Target, a peptidase inhibitor family I36 protein from Actinomycetes: MRKVKMMRTAAALALAVGTMTAVTATQAQAAEAAASHGCPSGYVCAYPGAGWNGDRPSHKWYTYGAHNLSNMVGTYRLYNNQTGGATVRTCTGYNGTGCQGYLPAGWYIDKDMTPINSITLQP

Starting design, a 71-residue minibinder: QEALAAALAQKGMKVKEGVNKDGELTDEAMVIYMKYMLKKKPSLATEAYLTTLREIEREVEREALAKQQQQ

A model of the two together, with the target as the first chain:
């Protein structure tokens, strides 16, 4: 029984190492969480037409506050991919004046943006 | 969305009563929705979220008072 505690231990050393690149699983999760329909997490995105435009938004916004728009004519899909329950409003005036309803986080609408001159992002 | 429908149903409202013609939530529907989501996900109870909720609640109350004065 005594010789049982032997040399076999040498072989096990090599493998404990490995591929501690379990990082791959973490990396995959991060990539999957980074975007939805090409809209990164935390962003509001707009897409020309009444669809996802092949997951290619034409506009993205991140910072809270008002964002003035230009040359957004016709229907866009407005997608709120913000976190923490943050909302977006569409506003007929510049600088966040004349704002209409609320689009909650995780929601999208198809809206004629022609009369819209700004949007606001708020927590 | 199913969460909005559930929240509005508890107040006897249909989804179409809580959204404008473009599908955005009215002030009242937004309040109802935010309160429902707080019950469902308490982690949403950040200072910013609660402040926003209070601001919208005040706007709903102002709108209700304005309608009374117009009658």
């Amino acid at each position: 029984m005594r010789k049982v505690k032997m040399m076999r231990t040498a072989a096990a050393l090599a493998l404990a190492v490995g591929t501690m690149t379990a990082v791959t699983a973490t990396q995959a999760q991060a990539a999957e969480a980074a975007a939805s329909h090409g809209c990164p997490s935390g962003y509001v995105c707009a897409y020309p037409g009444a669809g996802w435009n092949g997951d290619r938004p034409s506009h993205k916004w991140y910072t809270y506050g008002a964002h003035n728009l230009s040359n957004m004519v016709g229907t866009y899909r407005l997608y709120n991919n913000q976190t923490g329950g943050a909302t977006v409003r569409t506003c007929t005036g510049y600088n966040g004046t004349g704002c209409q309803g609320y689009l909650p986080a995780g929601w999208y609408i198809d809206k004629d943006m022609t009369p819209i001159n700004s949007i606001t992002l708020q927590p | 969305q199913e969460a909005l429908a559930a929240a509005l149903a508890q107040k006897g409202m249909k989804v179409k009563e809580g959204v404008n013609k473009d599908g955005e939530l009215t002030d009242e529907a937004m309040v109802i929705y935010m309160k429902y989501m707080l019950k469902k996900k308490p982690s949403l109870a950040t200072e910013a979220y609660l402040t926003t909720l209070r601001e919208i609640e005040r706007e709903v109350e102002r709108e209700a008072l304005a309608k009374q004065q117009q009658q």

The site combined strands of the target with its G84 to A86 and Q100 to P104 loops and its terminal P123. Every target residue named here is numbered above 71, so lower numbers always belong to the binder. Structures and the direction of each binding change came from computation, with no experimental check.

At the start, a binder loop lay along one side of the site. Its D22 and E24 formed salt bridges with target K111, and its L25 rested on P104 and W107. Binder Q1 and L4 also met W107. From helix 2, M30 touched target Y102 and P104, while Y33 touched P104 and hydrogen-bonded to W107. Binder L44 and helix 3 reached G84, G85, Y102 and P123. Each mutant was compared with its parent, the best design up to that point.

The first mutant, I56->Q, replaced a helix 3 isoleucine that lay against target Y102. The modelled interface deteriorated, and the starting design remained the parent. Q56 still touched Y102 and added a hydrogen bond to it, while binder M30 lost contact with P104. A polar amide must shed water to enter an interface, and the new bond probably did not repay that cost as well as nonpolar packing did.

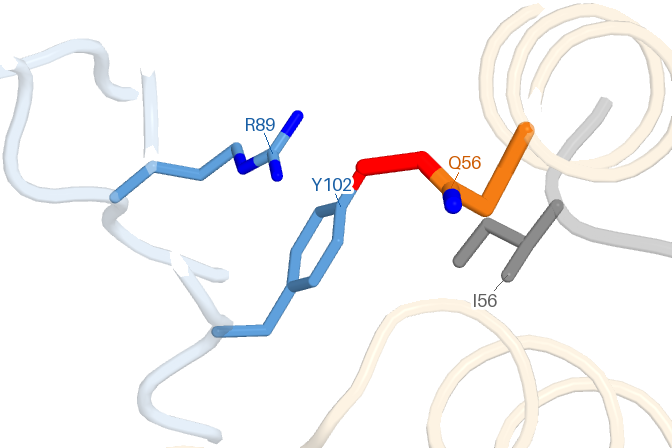
I56->Q beside target R89 and Y102, with the old side chain in gray, the new one in orange and target residues in blue. Only one of the repeated predictions is pictured each time, with dashes for its possible hydrogen bonds; the text follows the consensus of the predictions, so the two can differ.

E2->D/D27->K shortened a helix 1 acid that had no lasting target contact and reversed the charge of a helix 2 residue that grazed target R89 and Y102. The predicted effect was positive, and this mutant became the parent. D2 stayed clear of the target, and K27 only grazed the same residues. Elsewhere, binder E24 gained a hydrogen bond to the G101 backbone and M30 left P104. These contacts did not readily explain the gain, particularly with a lysine now near an arginine, and neither swap could be credited alone.

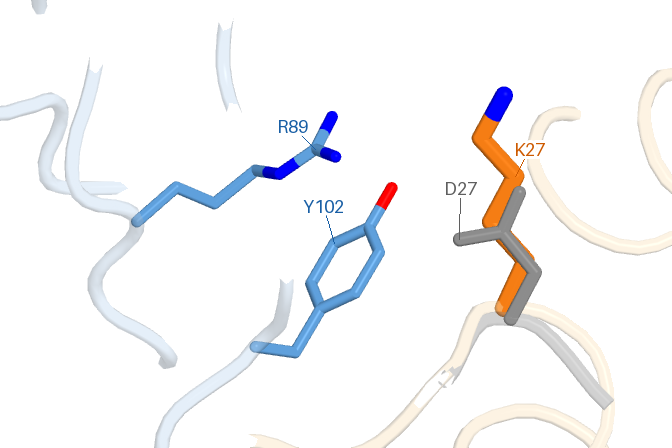
D27->K with target R89 and Y102.

Y49->Q exchanged a helix 3 tyrosine that rested on target G85 for a slimmer side chain. The modelled interface improved, and the swap was carried forward. Q49 touched G84, G85 and P123, while binder K27 settled against Y102 and M34 reached G85. Glycines leave their backbone exposed, and a flexible amide likely fitted this surface better than a rigid ring, letting helix 2 sit closer too.

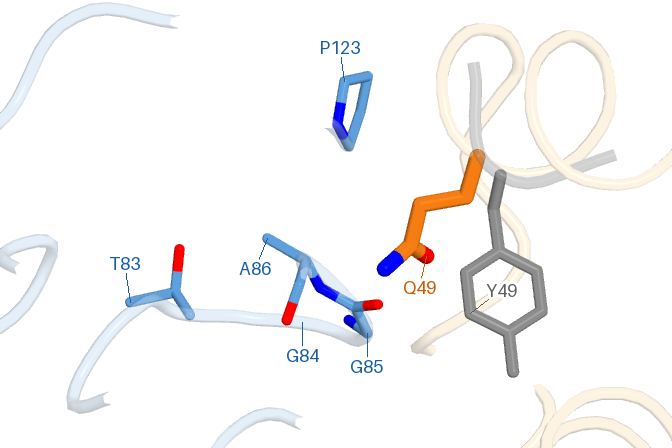
Y49->Q with target T83, G84, G85, A86 and P123.

In L4->E/E24->Y, the old leucine had lain on target W107. The old glutamate had hydrogen-bonded to T90 and the G101 backbone, touched I109 and paired with K111. The predicted effect was strongly negative, and the mutant was dropped. It could not be placed reliably on the target, so no new contacts could be read. Removing an acid beside K111 and putting a charge against the tryptophan were both plausible causes.

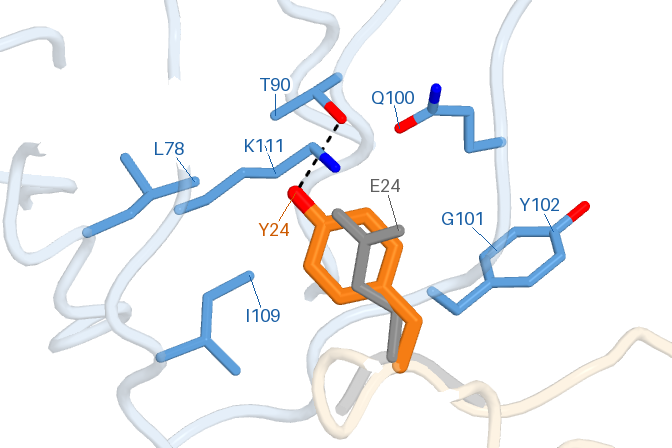
E24->Y among target T90, Q100, G101, Y102, I109 and K111.

E24->Y/E63->K made the same change to the glutamate that paired with target K111, along with a charge reversal at a helix 3 position without stable target contact. The modelled interface deteriorated sharply, and the parent was kept. Again no dependable binding arrangement emerged. The shared tyrosine swap became the main suspect, although neither mutant isolated it.

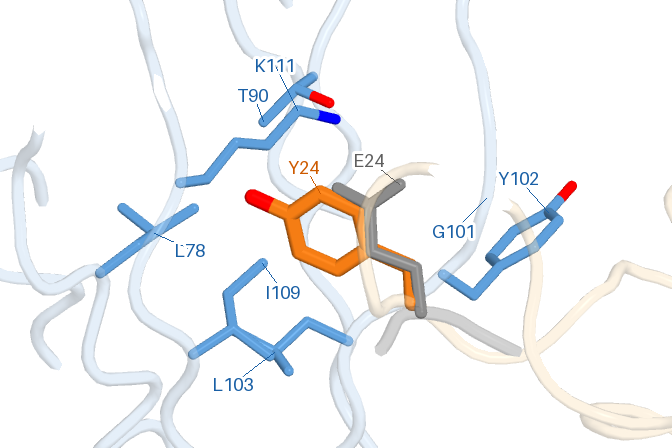
E24->Y laid onto the parent's pose, with target T90, G101, Y102, L103, I109 and K111.

L25->V shortened the loop residue that sat on target P104 and W107 and shared a backbone hydrogen bond with Y102. The predicted effect was neutral, so the parent kept its leucine. V25 preserved all of those contacts, though binder Y33 lost its hold on W107 and M30 lost a contact with T87. A smaller nonpolar side chain was apparently enough to cover this proline and tryptophan surface.

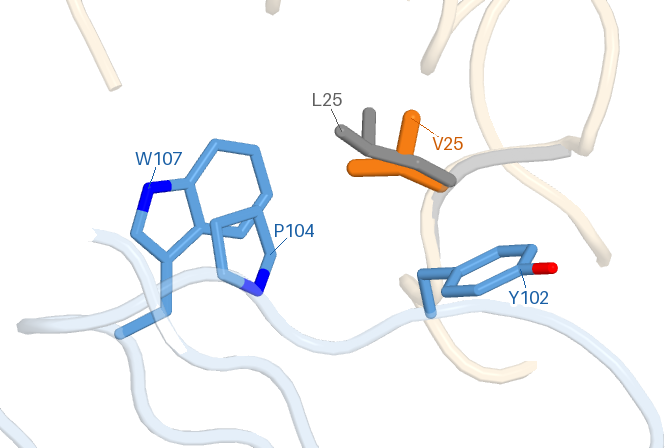
L25->V with target Y102, P104 and W107.

G23->E/E24->S moved the loop's acid back by one position. G23 had only brushed target W107 and I109, whereas E24 had engaged T90, G101, I109 and K111. The modelled interface deteriorated, and neither swap was kept. E23 remained peripheral, and S24 touched only G101. Binder M30 regained P104, but Y33 lost its bond to W107 and M34 left G85. Serine was probably too short to replace glutamate, and an acid next door did not appear to compensate.

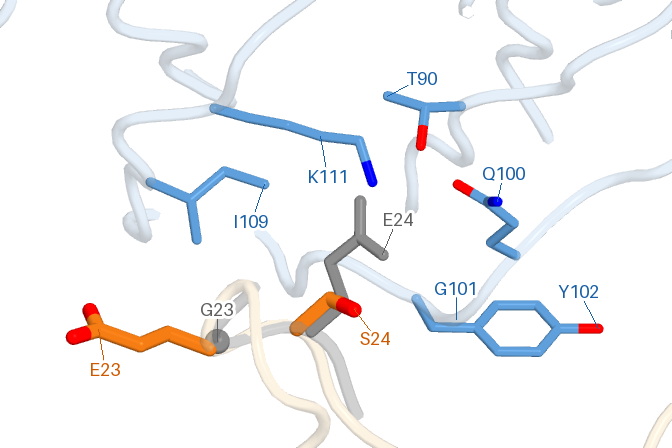
G23->E/E24->S with target T90, Q100, G101, Y102, I109 and K111.

L44->Q/E59->I changed a loop leucine that leaned on target G84 and a helix 3 glutamate at the fringe of Y102. The predicted effect was negative, leaving the parent in place. Neither new residue held a target contact, and binder M34 came away from G85. The lost leucine packing offered a simple explanation, but removal of the acid could also have contributed.

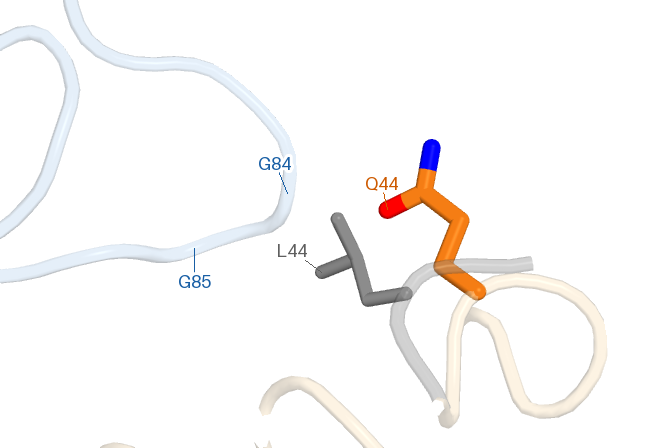
L44->Q with target G84 and G85.

K27->D/A48->S/Q49->Y restored two starting residues and added a hydroxyl at position 48. In the parent, K27 lay on target Y102 near R89, A48 touched P123, and Q49 spanned G84, G85 and P123. The modelled interface deteriorated, and the mutant was set aside. D27 and S48 made only glancing contacts, and Y49 met G85 alone. Binder E24 lost its bond to the G101 backbone, and M34 lost G85. This looked like an undoing of the earlier gains, with the serine's share unknown.

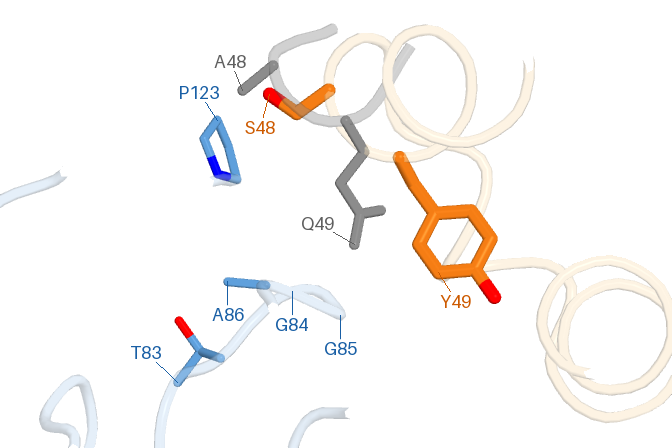
A48->S/Q49->Y with target T83, G84, G85, A86 and P123.

E24->Q/T52->F neutralized the acid paired with target K111 and enlarged a helix 3 threonine that touched P123 and hydrogen-bonded to its backbone. Together they had a negative predicted effect and were discarded. Q24 hydrogen-bonded to T90, K111 and the Q100 backbone but could form no salt bridge. F52 left P123 for T87, Y102 and Q122, and binder M34 lost G85. The new contacts presumably did not make up for the missing charge, the threonine's bond, or both.

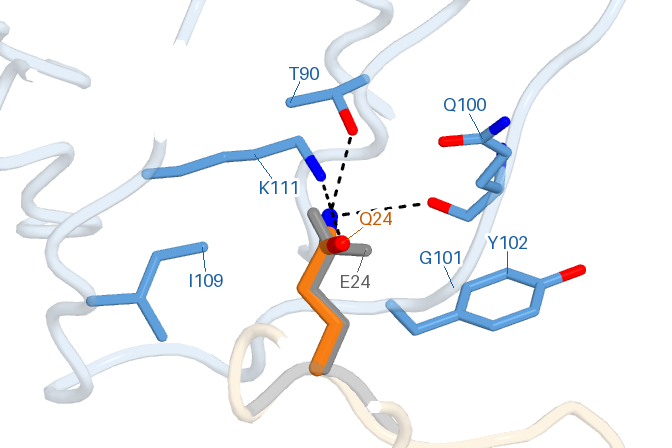
E24->Q with target T90, Q100, G101, Y102, I109 and K111.

Q10->R/E24->Y/K41->D combined swaps at two positions lacking regular target contact with a tyrosine in place of the glutamate between T90, G101, I109 and K111. The modelled interface deteriorated greatly, and the parent stood. Y24 kept a bond to T90 and spread over Q100 to L103, I109 and K111. However, the binder shifted, and its D22 traded the salt bridge with K111 for a backbone hydrogen bond and contact with Q100. The ring seemed to fit only by displacing the loop and its charge pairing.

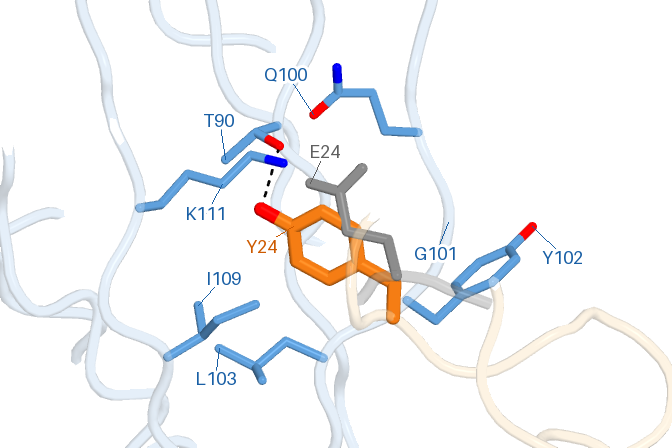
E24->Y with target T90, Q100 to L103, I109 and K111.

E24->R/K27->I/A48->G reversed the charge facing target K111, replaced the lysine on Y102 and removed the methyl group touching P123. The predicted effect was severely negative, and nothing was carried forward. The binder had no trustworthy placement from which to read contacts. Repulsion between R24 and target K111 was a reasonable guess, though the three swaps could not be separated.

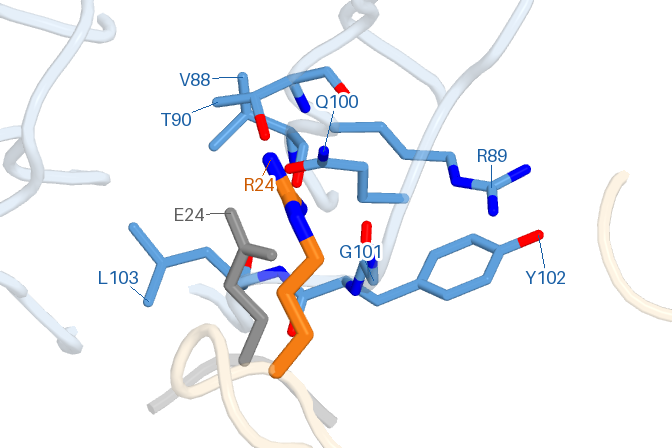
E24->R laid onto the parent's pose, with target V88 to T90 and Q100 to L103.

A48->G on its own trimmed the helix 3 alanine that touched target P123. The modelled interface was essentially unchanged, and the parent was retained. G48 only skimmed P123, while binder Y33 lost its bond to W107 and M34 lost G85. These contacts appeared dispensable, which also made the glycine an unlikely sole cause of the previous result.

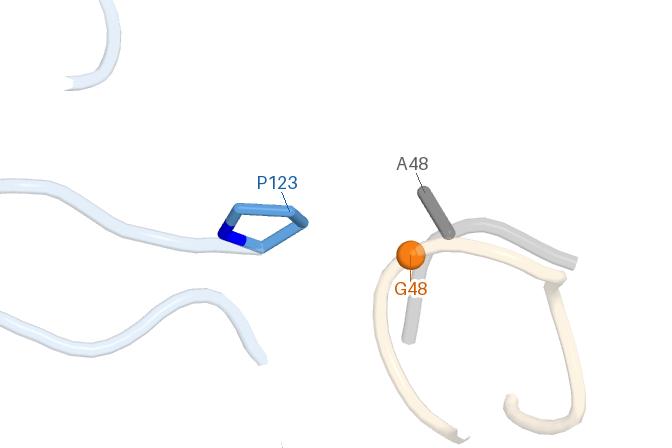
A48->G beside target P123.

D2->Q/I56->V altered a helix 1 residue with no settled target contact and shortened the isoleucine on target Y102. The predicted effect was negligible, and the swaps were not adopted. Q2 stayed off the target and V56 still lay on Y102, though binder M30 lost T87. Set beside the earlier glutamine at 56, this suggested that nonpolar character mattered more there than exact size.

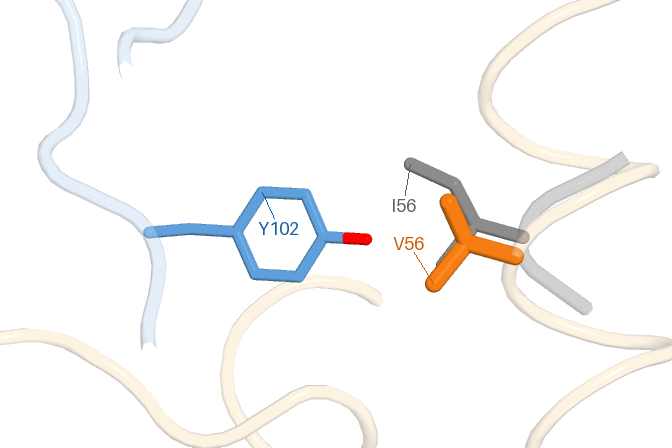
I56->V beside target Y102.

T26->S/L44->Y changed two loop residues, a threonine that grazed target Y102 and the leucine on G84. The modelled interface deteriorated, so the parent stayed. S26 remained marginal. Y44 lay on G84 and G85 and hydrogen-bonded to their backbone, and binder Q49 gained a bond to the T83 backbone. The added contacts did not explain the decline. Strain from the larger ring or an altered loop shape at position 26 were both possible.

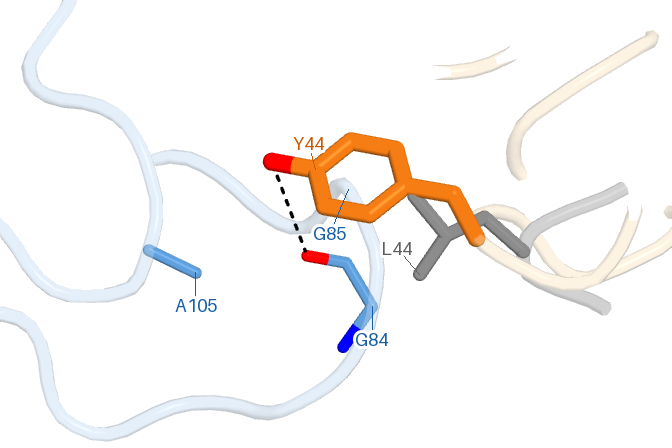
L44->Y with target G84, G85 and A105.

M30->K/M34->L replaced two helix 2 methionines, the first lying on target T87 and Y102 and the second on G85. A large negative effect was predicted, and the pair was rejected. The binder took up a different pose, with K30 hydrogen-bonding to the backbone of G85 and P123, and L34 touching P104. A charge was likely hard to accommodate where M30 had packed, although the branched leucine may also have played a part.

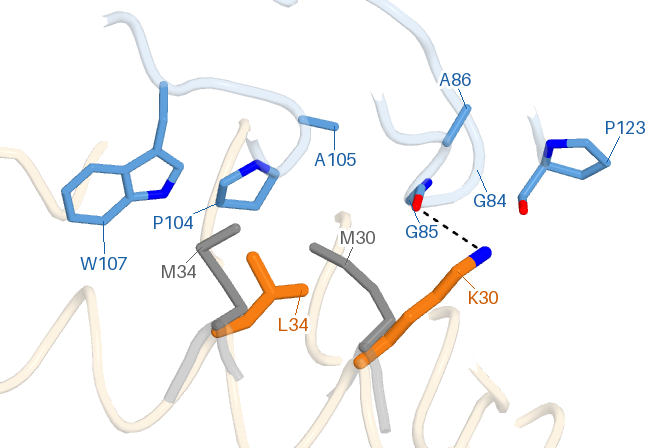
M30->K/M34->L with the old binder laid onto the new pose, showing target G84 to A86, P104, A105, W107 and P123.

L25->P/K41->D/A48->G changed the leucine that covered target P104 and W107 and bonded through its backbone to Y102, a loop lysine without lasting contact, and the alanine on P123. The modelled interface improved, and all three swaps entered the parent. P25 still covered P104 and W107, but the backbone bond was gone, consistent with proline's lack of an amide hydrogen. Binder E59 gained a salt bridge with R89, T52 reached Y102 and M30 returned to P104. E24 lost its bonds to T90 and G101 and its packing on K111. Proline may have stiffened the loop in a shape that seated the helices better. Since A48->G alone had been neutral, P25 or D41 was the likelier source, but neither was isolated.

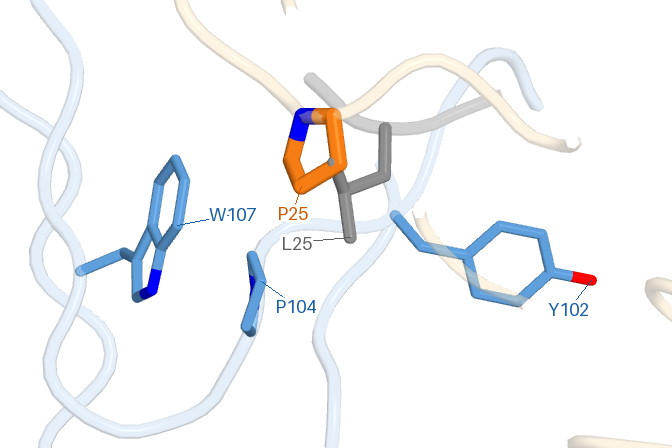
L25->P with target Y102, P104 and W107.

E24->I placed a branched nonpolar residue where the new parent's glutamate touched only target G101 and I109. The predicted effect was strongly negative, and the glutamate was retained. I24 touched G101, Y102, L103 and I109, while binder D22 lost its packing on K111. The contacts alone hardly accounted for so large a drop. The acid may have helped through longer-range attraction to K111 or by holding the loop's shape, which would fit the decline in every mutant that replaced it.

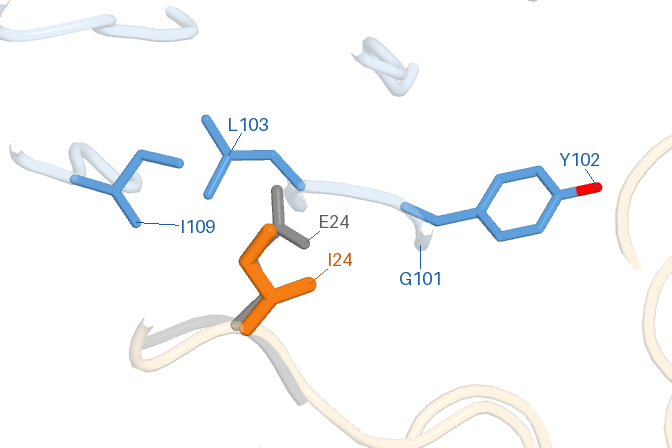
E24->I with target G101, Y102, L103 and I109.

The best design carried E2->D/L25->P/D27->K/K41->D/A48->G/Y49->Q, and its confidently modelled interface was much improved over the start: QDALAAALAQKGMKVKEGVNKDGEPTKEAMVIYMKYMLKKDPSLATEGQLTTLREIEREVEREALAKQQQQ

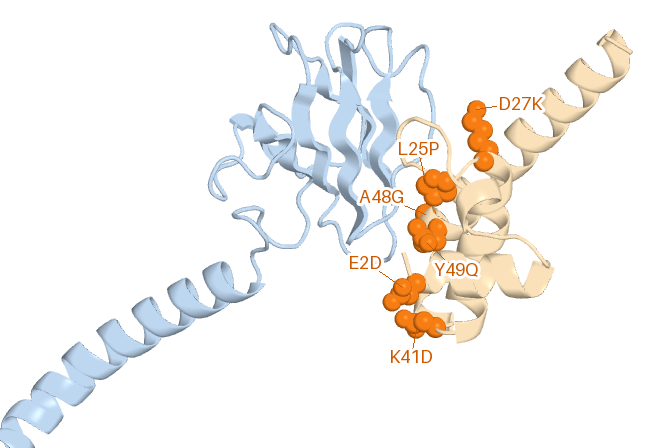
The whole final complex, with the target in pale blue, the binder in pale orange and side chains that differ from the start as orange spheres.

The predictions favored an acidic binder loop facing target K111, with D22 forming the salt bridge and E24 lying on G101 and I109. Target P104 and W107 suited nonpolar cover from binder L4, M30, Y33 and position 25, where leucine and valine were comparable and proline appeared in the best design. Target Y102 was surrounded by binder M30, T52, a nonpolar residue at 56 and E59, which also paired with R89. Near the target's glycine loop and P123, the favored design had leucine at 44, with glutamine at 49 and threonine at 52 bonding to exposed backbone, while position 48 accepted alanine or glycine. Lysine at 27 accompanied a gain that its contacts left unexplained.

The predictions most consistently disfavored replacing E24, even when the substitute touched more of the target. They also went against glutamine at 56 and tyrosine at 49. Less certainly, because the swaps came in combination, they argued against a charge at 4 or 30, glutamine or tyrosine at 44, and a bulky ring at 52. Added hydrogen bonds and broader contact did not by themselves bring better predicted binding.